# A nanobody against a Planosporangium DUF2267 protein

A tryptophan set in a glutamate-rich helix marks the site that this nanobody was modelled to recognize. The target was a DUF2267 domain-containing protein from Planosporangium, possibly just one domain of it. All structures and effects on binding here were computed from a prediction model's assessment of the interface, and none was measured.

Target sequence: MEYSEFLDRVSARARLSPELAERLTRAVLRTLAERIDSGEADDLAGYLPEQVRGYLVKDRISAEGFTLPEFVRRVQLRAEVDPVRAENAVRAVLSVLHDAVEEAEWAELMAQLSLDFRGLFEAAPGSGPGGPSAPPGSR

Starting nanobody: QVQLVESGGGLVQPGGRLRLSCAASGFTFSAALMQWYRQSPGTERELVAAITSVKLRIDYGDSVKGRFTISRDNAKTTVYLEMNSLKPEDTATYYCSAFYGRSMYWGRGTQVTVSS

Computed backbone of the complex, before any changes:
């Protein structure tokens, strides 16, 4: 995926100006680099345009084990935006990452993130047995 | 269409063991995060165990660490949960789950009851 397409998708999905989309992309990817280990960061960087790879550079090998609220807080502080805009940017950037990576790599990334990150992608009610809504026995 | 079919649940005495299986179809199993969840009446659903496909990262709920073991067989598109040293508090409906794409998929569940 080319850099301009990456940012255009982030801008569209987060409903941001191009300048703010770039700033929030940088903030999300730098925060992601802290949240995942160096092996995962290196794997993801291989799927990304060169202009954003530097945001996944880590200072240390290990991951910090923080949850989604802390992730959003770090993005908010780095980008100097409100929490709602920060969360929307996290959702948008992760969704564009999914477009850029192979499905198995996406599963590895999402497995390393805490379970609450999966809630960012709340789907419409499920369309079949075992759909994305609730399991049959959850009433 | 995605299907997840659990089996192996039942009634067991405290200290006993069970092995759950989940047969999966309708998606690229080797690209999915496979999981076990459980739920008792009146409680929130909780993660029991999760396993990835390529790097085989494994995560366990705190209350089952050291007693339960998750594994997967990509050739058989099946995920397993070995449950040892079962306690009455493990009594729940156990659900197989897959995270694939951006969605969680769920089986119908299998009942595990630990009672003397």
């Amino acid at each position: 995926m080319e850099y301009s397409e990456f940012l255009d998708r982030v801008s569209a999905r987060a409903r941001l100006s191009p300048e703010l989309a770039e700033r929030l992309t940088r903030a999300v990817l730098r925060t992601l680099a802290e949240r995942i280990d160096s092996g995962e960061a290196d794997d993801l960087a291989g799927y990304l345009p060169e202009q954003v790879r530097g945001y996944l550079v880590k200072d240390r090998i290990s991951a910090e084990g923080f949850t989604l609220p802390e992730f959003v807080r770090r993005v908010q502080l780095r980008a100097e935006v409100d929490p709602v805009r920060a969360e929307n940017a996290v959702r948008a950037v992760l969704s564009v990452l999914h477009d850029a990576v192979e499905e198995a790599e996406w599963a590895e990334l999402m497995a390393q993130l805490s379970l609450d990150f999966r809630g960012l992608f709340e789907a419409a009610p499920g369309s079949g047995p075992g759909g994305p809504s609730a399991p049959p026995g959850s009433r | 269409q995605v299907q997840l079919v659990e089996s192996g649940g039942g009634l067991v005495q405290p200290g006993g063991r069970l092995r759950l299986s989940c047969a999966a179809s309708g998606f690229t199993f080797s690209a999915a995060l496979m999981q076990w969840y459980r739920q008792s009446p009146g409680t929130e659903r909780e993660l029991v165990a999760a396993i990835t496909s390529v790097k085989l990262r494994i995560d366990y709920g705190d209350s089952v660490k050291g007693r339960f073991t998750i594994s997967r067989d990509n050739a058989k598109t099946t995920v397993y949960l070995e449950m040892n040293s079962l306690k009455p508090e493990d009594t729940a409906t156990y659900y197989c789950s897959a995270f694939y794409g951006r969605s969680m998929y769920w089986g119908r569940g299998t009942q595990v009851t630990v009672s003397s």

Residues are numbered sequentially along each chain, with no antibody numbering scheme. In the starting model, CDR2 lay against the target's E108 and neighbouring acids, CDR1 rested on the same helix, and CDR3 reached past the target's W106 toward H98 and F121. Each round mutated the nanobody and compared the result with the best design so far.

## Round 1

L33Y replaced a CDR1 leucine that rested on the target's A111. Predicted binding was sharply reduced, and the mutation was dropped. The model could no longer place the nanobody with confidence. A tyrosine ring may have been too bulky for a position pressed against the helix.

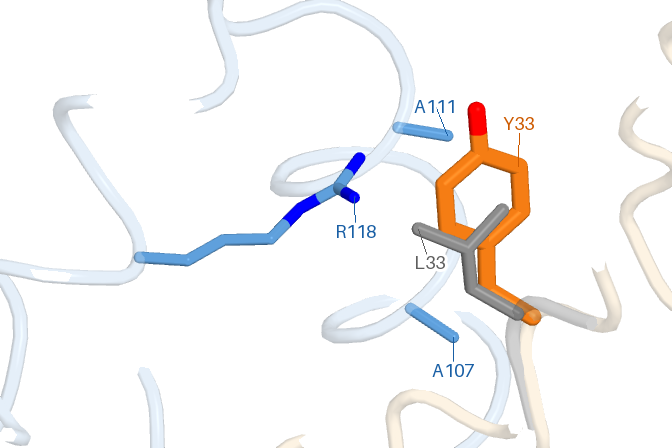
L33Y beside the target's A107, A111 and R118, with the old side chain gray, the new one orange and target residues blue. The close-ups each come from a single predicted structure, whose polar contacts are dashed; the description keeps to bonds found in a majority of the models.

## Round 2

V54H in CDR2 was paired with R102Q in CDR3. V54 had made a backbone hydrogen bond to the target's E108. R102 had lain against the target's S95, H98 and F121, hydrogen bonding to the first two and forming a salt bridge with D99, but close to the like charge of R13.

Predicted binding improved, and both mutations were kept. H54 retained the backbone bond and added packing against the target's A104 and E108. Q102 gave up the salt bridge but still packed and hydrogen bonded in the same spot, now without the clash of charges. Either mutation could have supplied the gain.

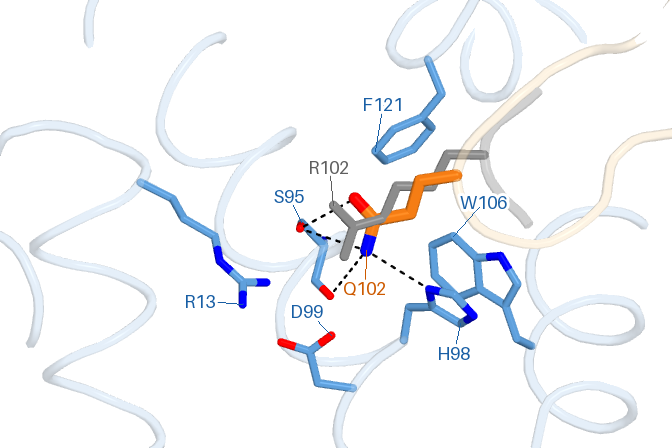
R102Q among the target's R13, S95, H98, D99, W106 and F121.

## Round 3

K55E reversed the charge of a CDR2 lysine that formed salt bridges with the target's E40, D43 and E105, besides packing and backbone bonding at E108. The result was a large reduction in predicted binding, so the lysine stayed. E55 found no stable partner, and neighbouring H54 and R57 lost their polar links to the target's E108. The acidic cluster probably repelled the glutamate and displaced the loop.

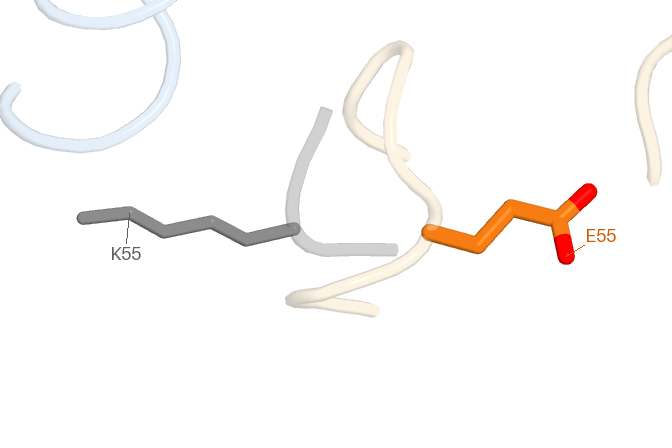
K55E, with the old binder laid onto the new pose and no target residue near enough to draw.

## Round 4

Y100L exchanged the CDR3 tyrosine lying against the target's E103 for leucine. Predicted binding was greatly reduced, and the mutation was discarded. Leucine only grazed E103, and the binder's Q102 lost its bond to the backbone of the target's S95. The broad ring may have both covered the glutamate and steadied CDR3.

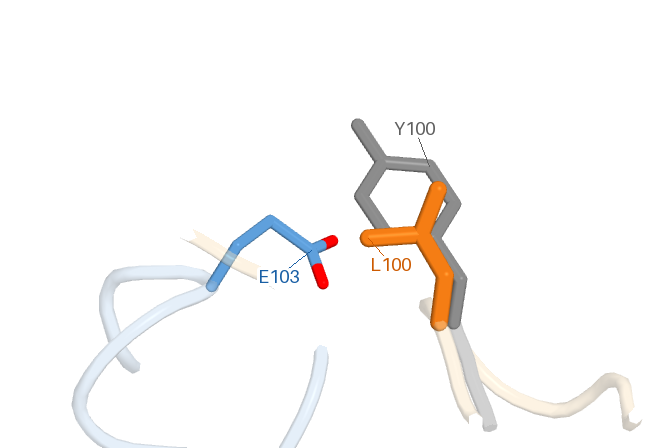
Y100L next to the target's E103.

## Round 5

L33M came with S103Y. L33 had packed against the target's A111 and R118, while S103 in CDR3 had only brushed F121 and P132. Together they reduced predicted binding, and neither was kept. M33 additionally reached the target's M110, and Y103 settled against A124 and P125. These added contacts did not explain the loss, which could not be assigned to either mutation.

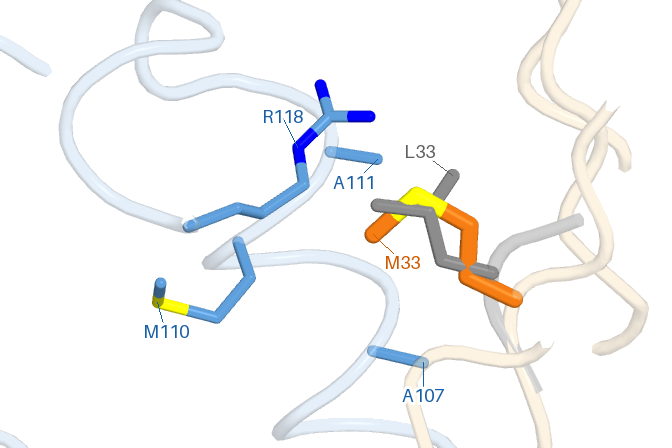
L33M with the target's A107, M110, A111 and R118.

## Round 6

Q102L removed the amide that hydrogen bonded to the target's S95 and H98, on a side chain that also touched F121. With leucine, predicted binding improved, and this became the best design so far. L102 formed no such bonds, but packed against the target's S95, H98, F121 and now W106. This ring-lined pocket apparently valued nonpolar surface over hydrogen bonds, which repay the cost of shedding water only when well aligned.

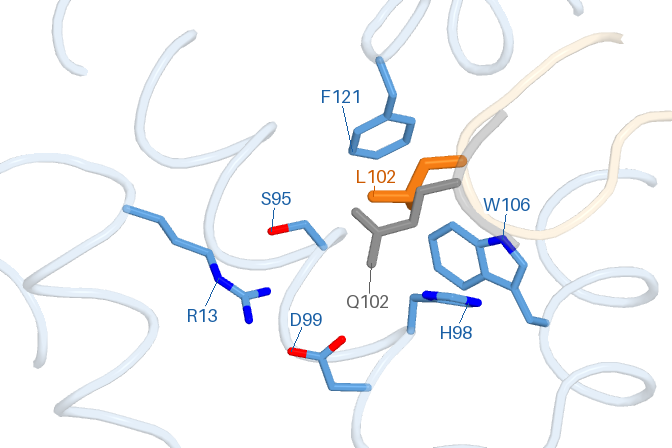
Q102L among the target's R13, S95, H98, D99, W106 and F121.

## Round 7

S53H and D59R both altered CDR2, where S53 had skimmed the target's E108 and D59 had no lasting contact. Predicted binding was reduced, and the pair was set aside. H53 remained marginal, whereas R59 hydrogen bonded to the backbone of the target's A111 and Q112 and packed against Q112. Nothing in those contacts accounted for the decline.

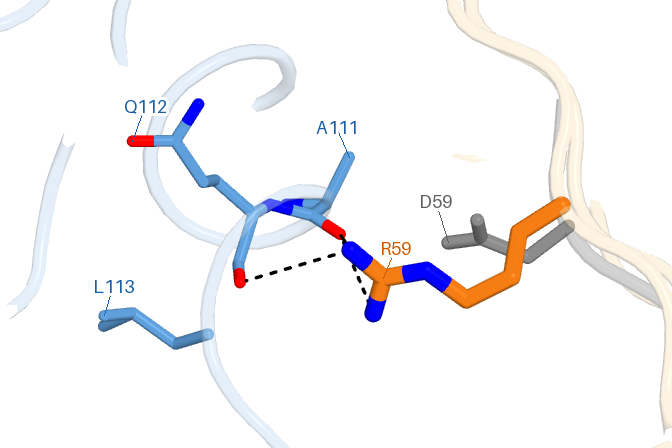
D59R near the target's A111, Q112 and L113.

## Round 8

L56Y put an aromatic ring at a CDR2 position that had only fleeting contact with the target's E108. Predicted binding was essentially unchanged, and leucine was retained. The tyrosine made just as little contact, suggesting that this side chain pointed mostly into solvent.

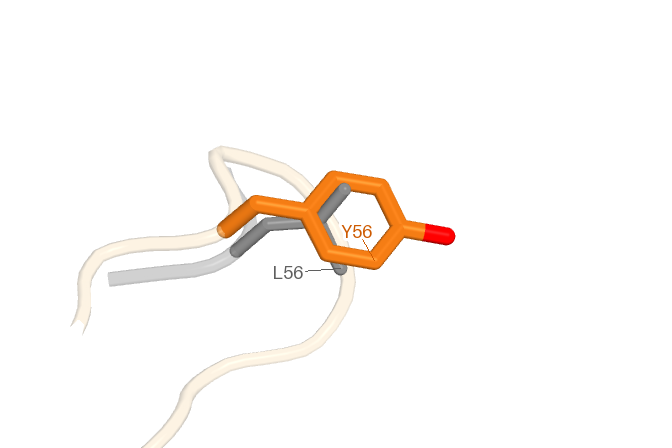
L56Y, with no target residue near enough to draw.

## Round 9

M104L substituted a branched side chain for the CDR3 methionine lying against the target's R118. This reduced predicted binding and was not carried forward. L104 still touched R118 and also reached the target's E122, so the contacts offered no clear cause. Methionine's flexibility may simply have allowed a better fit.

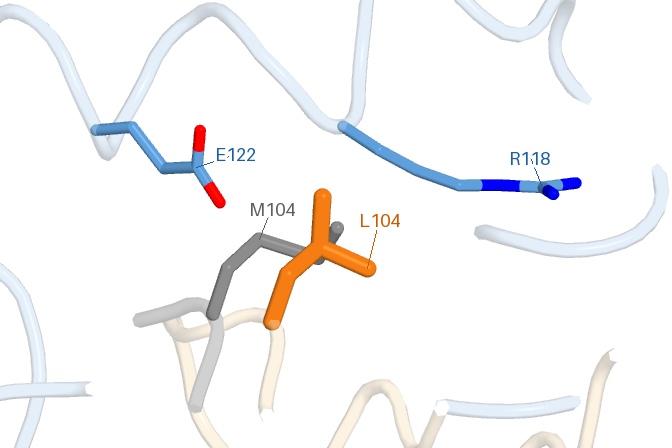
M104L beside the target's R118 and E122.

## Round 10

G101D added an acidic side chain to a CDR3 glycine whose backbone hydrogen bonded to the target's E103 and W106. Predicted binding was strongly reduced, and glycine stayed. D101 kept the bond to E103 but lost the one to W106, and its carboxylate lay near that of E103. Crowding and charge repulsion probably both contributed.

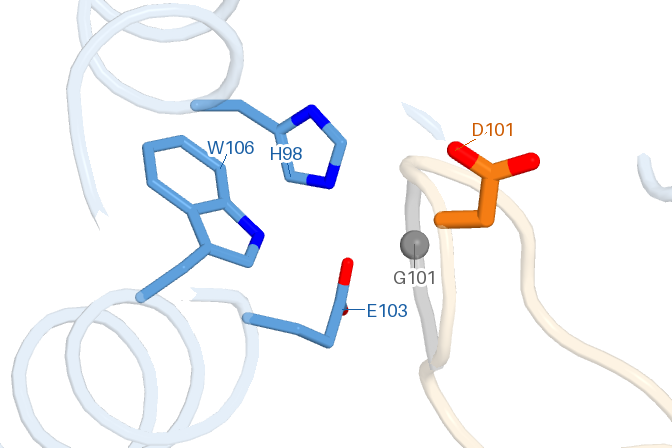
G101D with the target's H98, E103 and W106.

## Round 11

H54R was combined with G101L. H54 had packed against the target's A104 and E108, with a backbone bond to E108, while G101 had bonded to E103 and W106. A steep reduction in predicted binding followed, and both were dropped.

R54 gained salt bridges with the target's E102 and E105 but left A104. L101, like the aspartate before it, lost the bond to W106. That shared loss suggested little room for any side chain at 101, although the arginine's effect was not isolated.

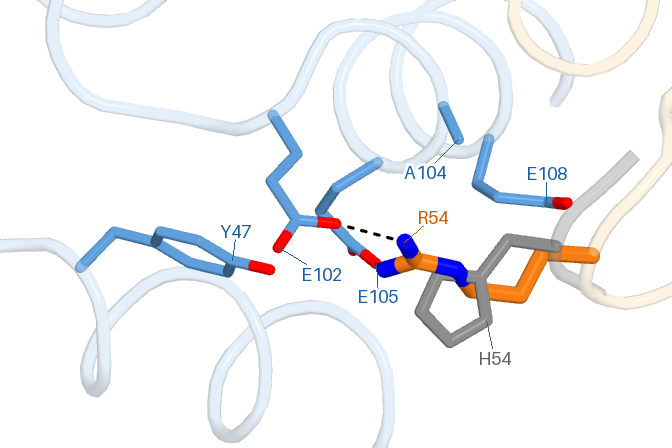
H54R with the target's Y47, E102, A104, E105 and E108.

## Round 12

T52D changed a CDR2 threonine that both hydrogen bonded to and packed against the target's E108. Predicted binding was severely reduced, with no reliable docked arrangement, and threonine was retained. Aspartate would have replaced a small hydrogen bond donor with a negative charge facing the glutamate, a likely source of repulsion.

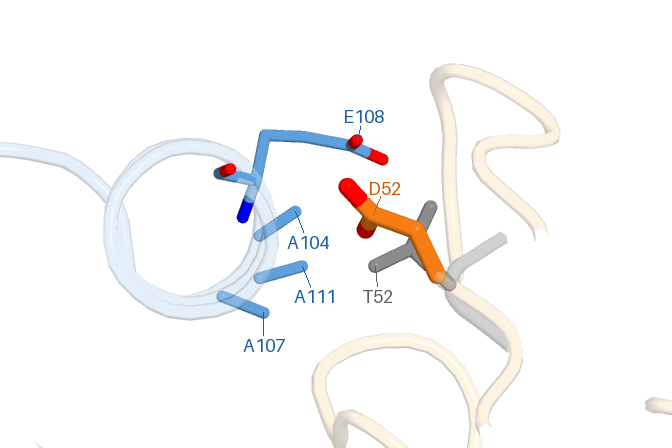
T52D, laid onto the earlier design's pose, with the target's A104, A107, E108 and A111.

## Round 13

L33V and Y100G shrank the side chains that lay against the target's A111 and R118, and against its E103, respectively. The pair greatly reduced predicted binding and was discarded. The model gave no trustworthy placement. Lost packing in both loops was a plausible cause, though removing the tyrosine might have sufficed, given round 4.

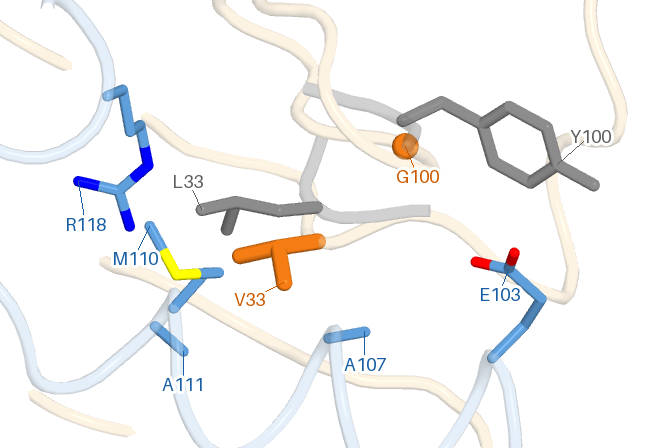
L33V and Y100G with the target's E103, A107, M110, A111 and R118.

## Round 14

A50D placed a carboxylate at a CDR2 position where alanine had scarcely reached the target's R118. Predicted binding improved, making this the best design so far. D50 formed a salt bridge with R118. Elsewhere, the binder's L33 gained the target's M110 and its R45 gained P135, while its R57 lost a salt bridge with D37. The likely benefit was a complementary charge for an arginine already surrounded by binder side chains.

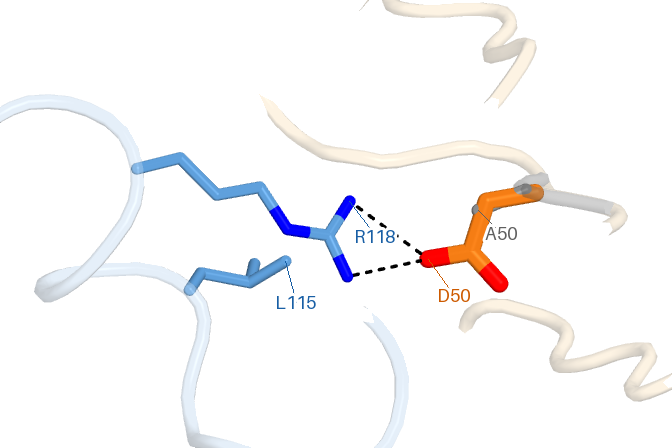
A50D beside the target's L115 and R118.

## Round 15

L33R and D50E were made together. L33 had packed against the target's M110, A111 and R118, and D50 had paired with R118. Predicted binding was drastically reduced, leaving no dependable model of the complex, and neither was kept. Arginine would have brought bulk and positive charge next to R118, while the longer glutamate might have overshot its partner. Their effects could not be separated.

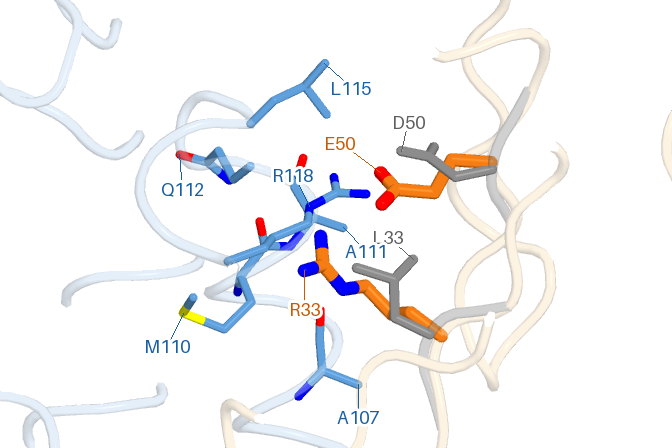
L33R and D50E, laid onto the earlier design's pose, with the target's A107, M110, A111, Q112, L115 and R118.

## Round 16

Y100P put proline in place of the tyrosine covering the target's E103. There was a large reduction in predicted binding, and tyrosine stayed. Proline made little contact with E103, and the binder's F99 came away from the target's W106. Besides removing the aromatic surface, proline may have distorted the loop.

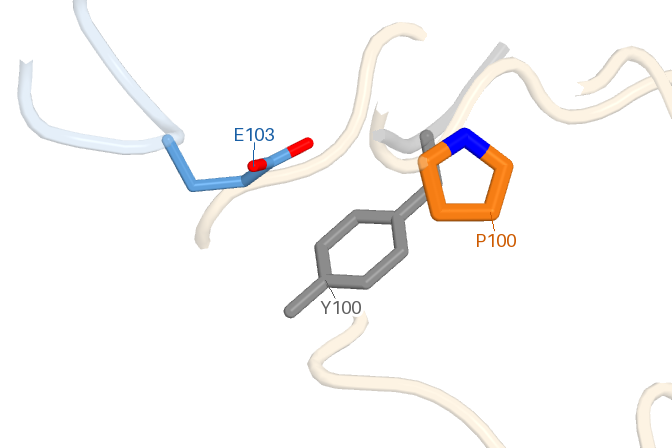
Y100P next to the target's E103.

## Round 17

Y100R introduced a positive charge at the same tyrosine, which still lay against the target's E103. Predicted binding was heavily reduced, and the mutation was dropped. Despite its opposite charge, R100 formed no salt bridge and hardly met E103, while the binder's L33 lost the target's M110. As with leucine and proline, the missing ring seemed the likeliest cause.

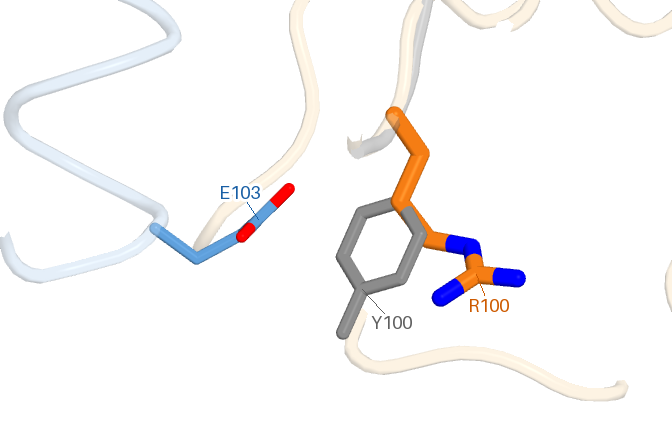
Y100R next to the target's E103.

## Round 18

T52K was paired with M104D. T52 had bonded to and packed against the target's E108, and M104 had rested on R118. Predicted binding was very much reduced, and both were discarded. Each new charge looked complementary to its neighbour, yet the nanobody could not be placed with confidence. Lysine may have been too long and aspartate too polar for these close contacts, but neither was tested alone.

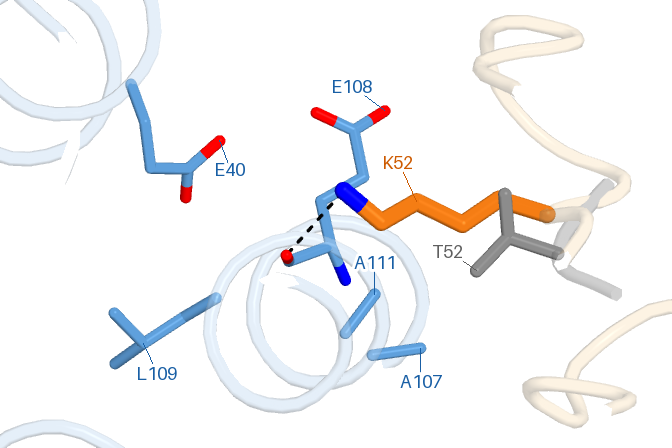
T52K with the target's E40, A107, E108, L109 and A111.

## What this target wants

The best design overall came from round 14 and carried A50D, V54H and R102L, the last reached by way of glutamine. Its predicted binding was greatly improved over the start, with a confidently modelled interface.

Final nanobody: QVQLVESGGGLVQPGGRLRLSCAASGFTFSAALMQWYRQSPGTERELVADITSHKLRIDYGDSVKGRFTISRDNAKTTVYLEMNSLKPEDTATYYCSAFYGLSMYWGRGTQVTVSS

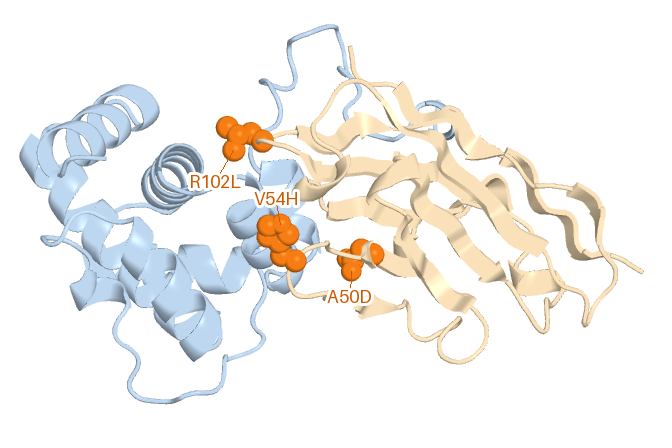
The final complex, with the target pale blue, the binder pale orange and side chains that differ from the start as orange spheres.

The predictions favored charge in specific places: lysine at binder position 55 for the target's E40, D43 and E105, and aspartate at 50 for its R118. Beside the target's E108, they favored a small, neutral hydrogen bond donor, threonine, at 52. Histidine at 54 fitted against the target's A104, though its own contribution was never isolated.

In CDR3, they favored tyrosine at 100 over the target's E103, glycine at 101 for backbone bonding to E103 and W106, and leucine at 102 in the pocket of S95, H98, W106 and F121. The binder's L33, M104 and unmutated F99 supplied nonpolar packing around the target's R118, and no design that replaced L33 or M104 fared as well.

The predictions argued against acids at 52, 55 or 101, against losing the ring at 100, and against bulk at 33 or 101. An opposite charge nearby or an extra contact was not enough by itself, so the fit of the side chain appeared to matter as much as its chemistry.